Mutating a minibinder against a Paenibacillus SMI1/KNR4 family protein

The target is an SMI1/KNR4 family protein from Paenibacillus: MLNISEIRQLFKLNGLSFTHGLTNEEFKQIEKTYDLRFPPDLREMLSHMLPIGHGFPIWRDLSQRGIASMRQYLNMPLEGILFDVQYNQFWYPAWGERPEDNKAALEMARQQYAKVPPLVPLYNHRYMPTEPYEVGNPVLSVYQTDVIVYGANLEDYLQIEFNRKPYEDMDFASVKPIEFWLDLDRTI

The starting design is a minibinder of 66 residues: MSRLRKKLINDALDEVLELIRKYPSGEELFNKIYSVLVAYAKKVGDPEDEFFEIIAEMLPYRLARQ

Folding the sequences together gives this model.
């Protein structure tokens, strides 16, 4: 179970802002709009407090501009993968043989990406996988094909990111082996 | 440590990208980036010139997505 009062204190101590949490109706609208499902622990946190300010997803803004901005944010991991396919010779081994034609390689990468665990943004380039649907999925920094574990789970991540806990104290052995994403993590 | 070093390099890139977004180009931006990189080089334990080379190699890939 998350300690919401501790998370709020952590935000205040680090000069971070938050507002009242998302309602059940807001969750229904957001999940329908973006065709996503919040991991249960992230949903719990967001129901009690919604982080605001630079770097945080603007979930509550369902205006046309807000939705366009969030769709871009949600798509950033795919765009980063495709950038590395095109310009940095990235090819995930389980996808089989890379097509010689770059346009074909990008199309195949898009098709294969549809099968990997989806990501939900948390803060800047930090994301949580939404599969498996359970508490305790890791928080990952994802920028192109550079994947780094930033927390073994949500609470661990928040303590590390906002200076309550040193990164070295993470129990890396407990990090769930999320398909695709953890195969890209060079810290393991 | 490799894990901590890789994480600190990633943090430094994030801060540099934020500075580029926030400040117009010029001497003020350069000085702020320099200060951030010096602080991270110290945290990582690298000589400044070696650390600056790592950031200079990685930063263009990050900027190309903007």
């Amino acid at each position: 179970m998350l300690n919401i009062s501790e998370i709020r204190q952590l935000f205040k101590l680090n000069g971070l802002s938050f507002t009242h949490g998302l309602t059940n109706e807001e969750f229904k609208q957001i999940e329908k709009t973006y065709d996503l499902r919040f991991p249960p622990d992230l949903r719990e946190m967001l129901s009690h407090m919604l982080p605001i300010g630079h770097g945080f997803p603007i979930w509550r803004d369902l205006s046309q501009r807000g939705i366009a901005s969030m769709r871009q944010y949600l798509n950033m991991p795919l765009e980063g993968i495709l950038f590395d396919v095109q310009y940095n010779q990235f090819w995930y081994p389980a996808w089989g043989e890379r097509p010689e034609d770059n346009k074909a390689a990008l199309e195949m990468a898009r098709q294969q990406y549809a099968k990997v665990p989806p990501l939900v943004p948390l803060y800047n380039h930090r994301y949580m996988p939404t599969e498996p649907y359970e508490v305790g999925n890791p928080v990952l920094s994802v920028y192109q094909t550079d994947v780094i574990v930033y927390g073994a789970n949500l609470e661990d991540y928040l303590q590390i990111e906002f200076n309550r806990k040193p990164y070295e104290d993470m129990d890396f052995a407990s990090v769930k082996p999320i398909e695709f994403w953890l195969d890209l993590d060079r810290t393991i | 440590m490799s894990r901590l070093r890789k994480k600190l390099i990633n943090d430094a890139l994030d801060e540099v990208l934020e500075l580029i977004r926030k400040y117009p180009s010029g001497e003020e931006l350069f000085n702020k980036i320099y200060s951030v990189l010096v602080a991270y080089a110290k945290k990582v334990g690298d000589p400044e010139d070696e650390f600056f080379e790592i950031i200079a190699e990685m930063l263009p890939y990050r900027l190309a997505r903007q």

Every structure and outcome here is a computed view of the interface, not a laboratory measurement.

The first mutant, Y61F, is predicted to engage the target about as strongly as the starting design, which serves as the template. The binder's Tyr61, in helix 3, rests against the target's Asn88, and phenylalanine does the same. The two side chains differ only by a hydroxyl group, so that group seems to contribute little here. The template is unchanged.

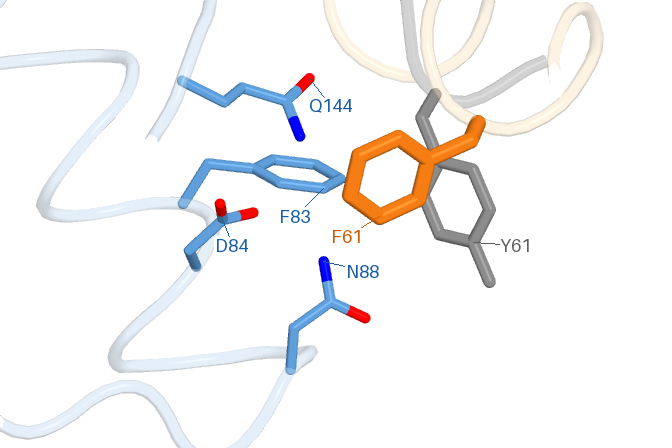
Y61F beside the target's Phe83, Asp84, Asn88 and Gln144, with the old side chain in gray, the new one in orange and target residues in blue. Dashes in these pictures mark polar contacts in a single prediction; the discussion ignores those that don't recur across predictions.

In the prediction, R21Q appears to be neutral. Arg21, in helix 1 of the binder, lies against the target's His54 and forms a hydrogen bond with it, whereas the shorter glutamine makes no lasting contact with the target. Since the interaction disappears at no evident cost, it is probably peripheral. The template keeps Arg21.

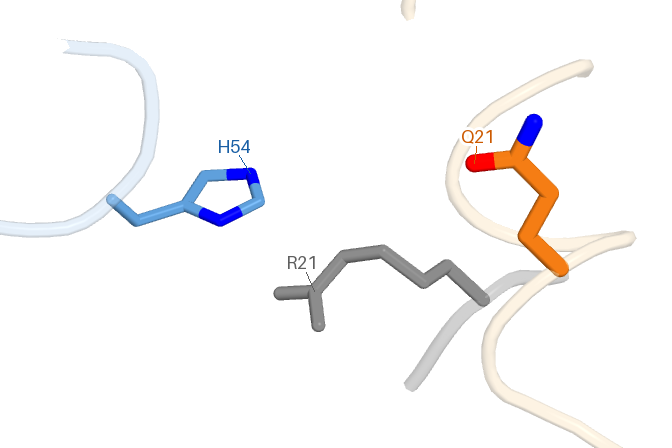
R21Q with the target's His54.

With R3T, predicted binding weakens. Near the start of helix 1, the binder's Arg3 lies against the target's Phe172 and Thr187. Threonine keeps Phe172 but exchanges Thr187 for the target's Tyr167. Farther away, the binder's Asp11 loses its salt bridge to the target's Arg126, and hydrogen bonds vanish between binder Glu18 and target His54 and between binder Arg62 and target Tyr143. New contacts from the binder's Asp14 to the target's His125 and Tyr143 apparently do not compensate. A short, branched residue, less suited to a helix than arginine, may alter how the whole helix sits. Arg3 stays.

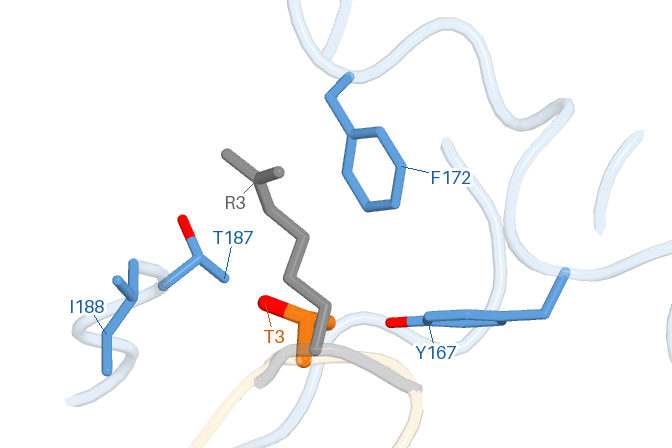
R3T with the target's Tyr167, Phe172, Thr187 and Ile188.

The K7Y mutant is predicted to engage the target far less strongly than the template. The binder's Lys7, in helix 1, lies along the target's Tyr150 and Tyr167 and shares a backbone hydrogen bond with Tyr150. With tyrosine there, the binder cannot be placed reliably, so there are no new contacts to inspect. A plausible reading is that a rigid ring does not fit where a flexible chain runs between aromatic residues. The mutation is dropped.

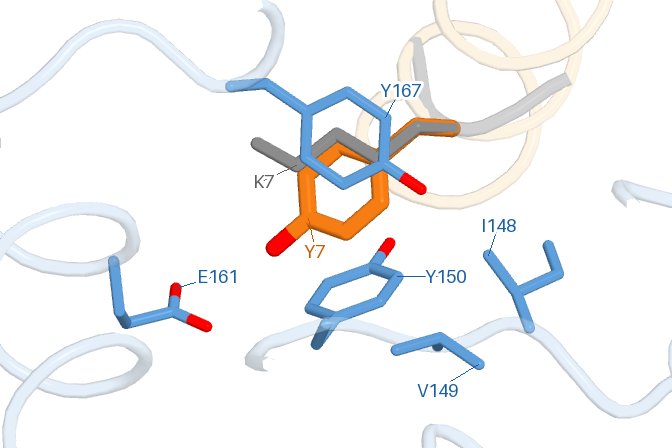
K7Y laid onto the template's pose, with the target's Ile148, Tyr150 and Tyr167.

By the calculation, R65Q appears to boost binding. In helix 3, the binder's Arg65 hydrogen-bonds to the backbone of the target's Met76 and touches the target's Tyr143 and Gln144. Glutamine gives up the Met76 bond, stays against Tyr143 and hydrogen-bonds to Gln144, a natural pairing because amides can both donate and accept.

Elsewhere, binder Asp14 gains a hydrogen bond to target Tyr143 and binder Tyr61 meets target Phe83. The binder's Lys6 leaves the target's Thr187, and the binder's Glu18 and Arg62 lose hydrogen bonds to the target's His54 and Tyr143, respectively. The gain may therefore reflect this wider adjustment as well as the amide pairing. The R65Q mutant becomes the template.

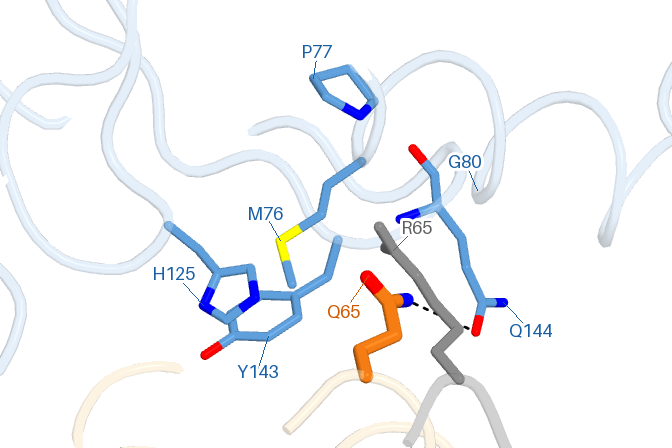
R65Q with the target's Met76, Tyr143 and Gln144.

With N10S, binding is expected to weaken. The binder's Asn10, in helix 1, hydrogen-bonds to the target's Ser141 and Tyr150 and leans on the target's Ile148. Serine retains only Tyr150 as a partner. It is still polar, but seems too short to span this part of the target's strands. The template keeps Asn10.

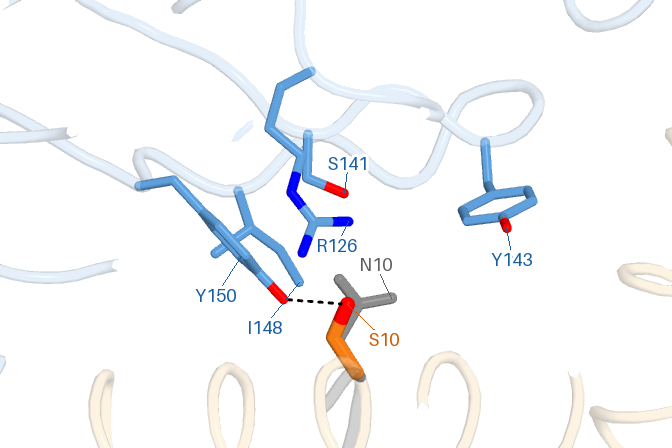
N10S with the target's Ser141, Ile148 and Tyr150.

The R62A mutant is modelled as engaging the target far less strongly than the template. Arg62, in the binder's helix 3, lies against the target's Tyr143 and forms a salt bridge with the target's Asp146. Cutting it back to alanine leaves no dependable bound arrangement. Alanine removes both the charge and most of the side chain, so this mutant alone cannot say which matters more. It is not carried forward.

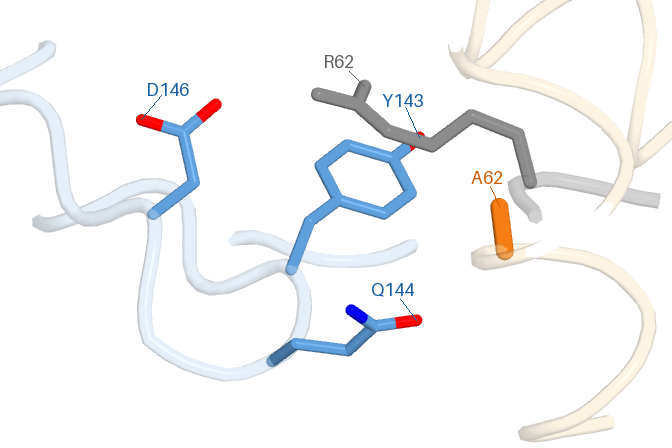
R62A with the target's Tyr143, Gln144 and Asp146.

In the prediction, D11M appears to compromise binding severely. The binder's Asp11, in helix 1, hydrogen-bonds to the target's Tyr150, and in the starting design it also pairs with the target's Arg126. The methionine mutant finds no convincing position on the target. A hydroxyl and a positive charge make good neighbors for a carboxylate, and a longer, nonpolar side chain presumably satisfies neither. Asp11 is retained.

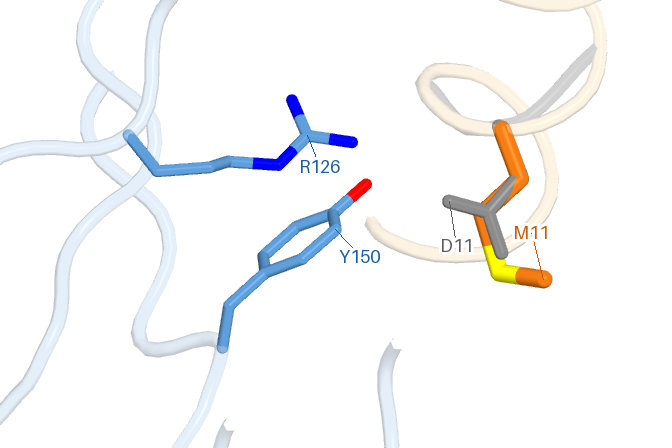
D11M laid onto the template's pose, with the target's Arg126 and Tyr150.

With K7A, predicted binding holds steady. In the template, the binder's Lys7 rests on the target's Ile148, Tyr150 and Tyr167. Alanine only grazes the target's Arg126, Ser141, Ile148 and Tyr150, and the binder sits in a different pose. Taken with K7Y, this suggests that the position tolerates a smaller side chain better than a bulky ring, although the altered pose means that lysine could still matter in the original one. Lys7 remains.

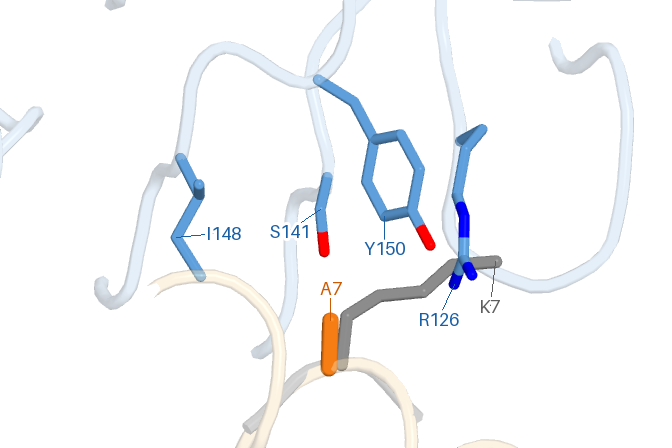
K7A with the old binder laid onto the new pose, beside the target's Arg126, Ser141, Ile148 and Tyr150.

The R21H mutant is expected to engage the target about as strongly as the template. Histidine stays against the target's His54 but lacks the hydrogen bond that arginine makes, and the binder's Glu18 bonds to His54 instead. As with R21Q, the details of this contact seem to count for little, and the template stands.

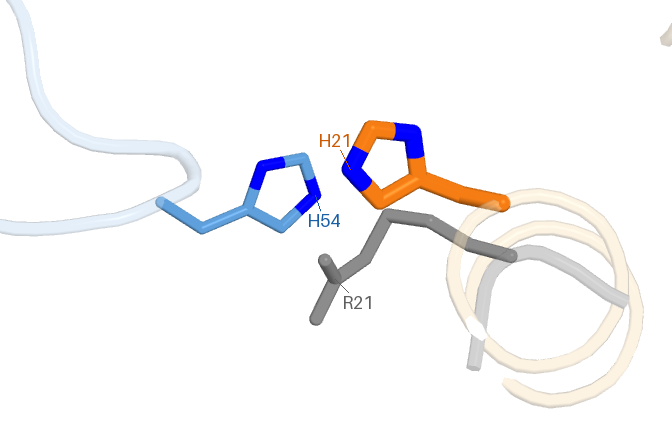
R21H with the target's His54.

By the calculation, N10H, M58F and Y61F together appear to boost binding greatly. In helix 1, the binder's His10 preserves asparagine's hydrogen bond to the target's Ser141 and its contact with the target's Ile148. It trades the bond to target Tyr150 for one to target Asp146, and its ring reaches target Tyr143. In helix 3, the binder's Met58 only brushes Asp146, whereas Phe58 lies against both Asp146 and Tyr143. The binder's Tyr61 touches the target's Phe83, while Phe61 settles into a broader target patch of Met76, Glu79, Gly80, Phe83 and Gln144.

The pose shifts as well. Binder Lys6 gains contact with target Asp146 and Thr187, and binder Leu13 with target Tyr143. The salt bridge from binder Arg62 to Asp146 and the hydrogen bond from binder Gln65 to Gln144 are lost. Fuller packing around Tyr143 and against the target's helix probably explains the gain, but no single mutation can take the credit. Y61F is neutral alone in the starting design, so it may be a passenger here or may depend on the other changes. All three enter the template.

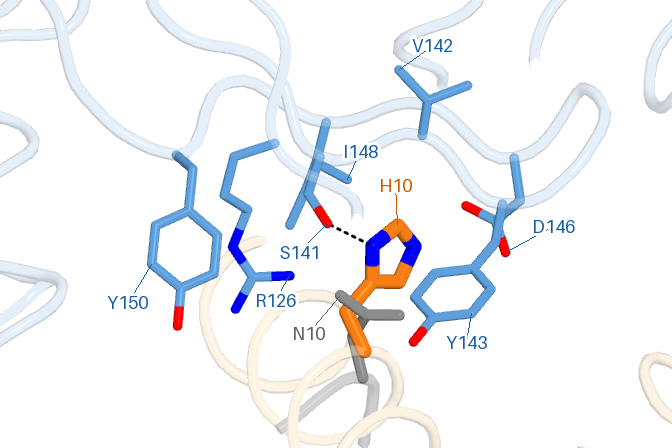
N10H with the target's Ser141, Tyr143, Asp146, Ile148 and Tyr150.

With S2E, K6R and Q65N, computed binding is essentially unchanged. At the start of helix 1, the binder's Glu2 rests on the target's Thr187, which serine scarcely reaches. The binder's Arg6 keeps lysine's salt bridge to target Asp146 and its contact with Thr187, but leaves target Ile148. In helix 3, the binder's Asn65 replaces glutamine's contact with target Met76 by a backbone hydrogen bond to target Gln72. These exchanges may each be minor or may cancel, and none is adopted.

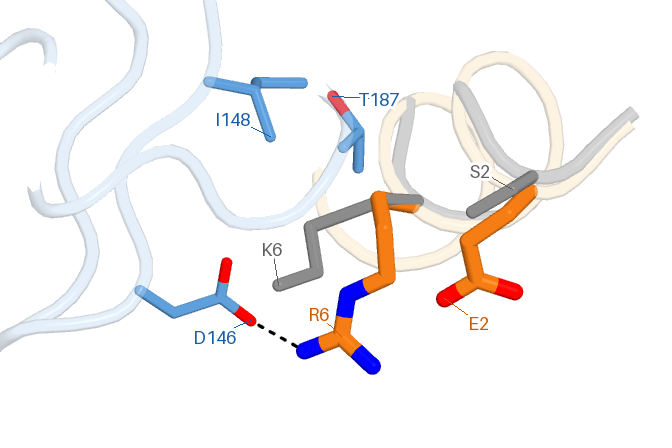
K6R and S2E with the target's Asp146, Ile148 and Thr187.

The D46I mutant is predicted to hold the target about as well as the template. The binder's Asp46 lies in a loop, and neither it nor isoleucine keeps any contact with the target. That probably explains why so large a change in chemistry makes so little difference. The aspartate stays.

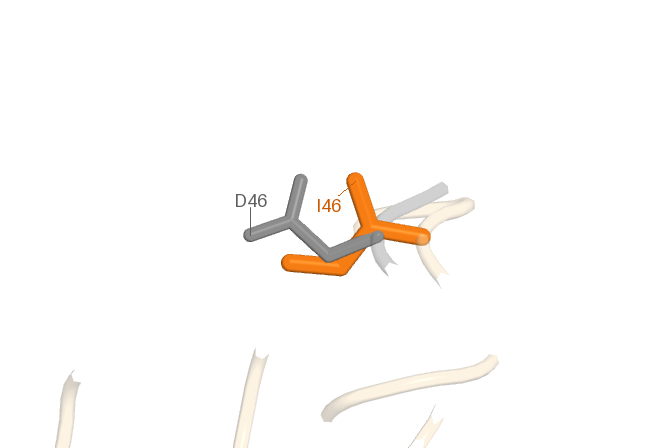
D46I, with no target residue close enough to be drawn.

In the prediction, H10W, D14W and P60T together appear to compromise binding severely. The binder's Trp10 still hydrogen-bonds to the target's Ser141 and touches the surrounding strands, but lacks histidine's bond to target Asp146. One helical turn along, the binder's Asp14 forms a salt bridge with target Arg126 and hydrogen bonds with target Tyr143, despite lying near the like charge of target Glu161. Trp14 gives these up to rest on and hydrogen-bond to target His125. In helix 3, the binder's Pro60 only skims target Phe83, and threonine has no stable partner.

The pose shifts, parting binder Lys7 from target Ile148 and binder Leu13 from target Tyr143, and breaking the salt bridge from binder Asp11 to Arg126. The large indole rings may displace helix 1 while depriving Arg126 of its acidic partners, though the three mutations are not tested separately. The template is kept.

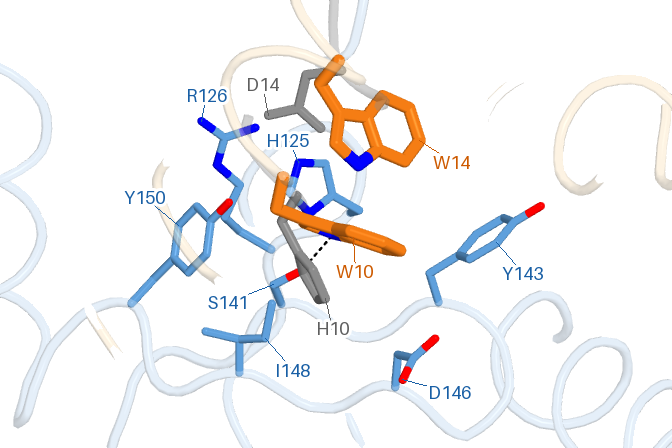
H10W and D14W with the target's His125, Arg126, Ser141, Tyr143 and Asp146.

With R62Q, predicted binding improves. In the current template, the binder's Arg62 hydrogen-bonds to the target's His125 and no longer pairs with the target's Asp146. Glutamine instead lies against target Tyr143 and hydrogen-bonds to target Gln144. Set beside R62A, this suggests that the position needs enough side chain to pack and hydrogen-bond more than it needs a charge, although the two mutants come from different templates. R62Q is adopted.

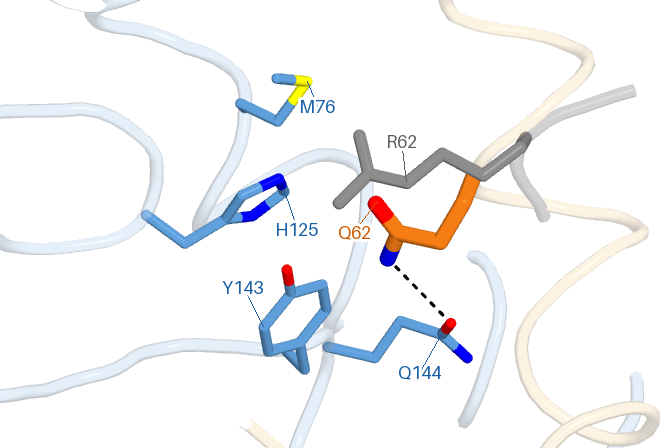
R62Q with the target's Met76, His125, Tyr143 and Gln144.

The best design overall carries N10H, M58F, Y61F, R62Q and R65Q. It is predicted to bind far better than the starting design, and its interface is modelled with confidence.

Its sequence is: MSRLRKKLIHDALDEVLELIRKYPSGEELFNKIYSVLVAYAKKVGDPEDEFFEIIAEFLPFQLAQQ

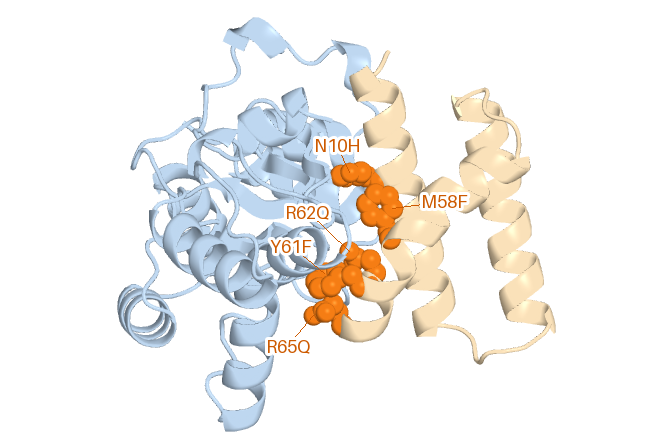
The whole final complex, with the target in pale blue, the binder in pale orange and the side chains that differ from the start as orange spheres.

The predictions favor a binder whose helix 1 meets the target's strands with well-matched polar groups. The binder's Asp11 and Asp14 pair with the target's Arg126 and hydrogen-bond to its Tyr150 and Tyr143. Binder position 10 suits a medium-sized polar side chain that reaches the target's Ser141, with histidine in the best design. Nearer the start of the helix, binder Lys6 pairs with target Asp146, and arginine is preferred to threonine at binder position 3, beside target Phe172.

On helix 3, the favored combination is aromatic rings and neutral amides. The binder's Phe58 and Gln62 join its Leu13 and Leu17 from helix 1 around the target's Tyr143. Binder Phe61 covers the target's helix from Met76 to Phe83, while the glutamines at binder positions 62 and 65 hydrogen-bond to the target's Gln144 and Gln72. Binder positions 21 and 46 tolerate the substitutions tried. The predictions argue against a bulky ring at binder position 7, a nonpolar replacement for Asp11, very short side chains at 10 or 62, and the combination that puts tryptophans at both 10 and 14.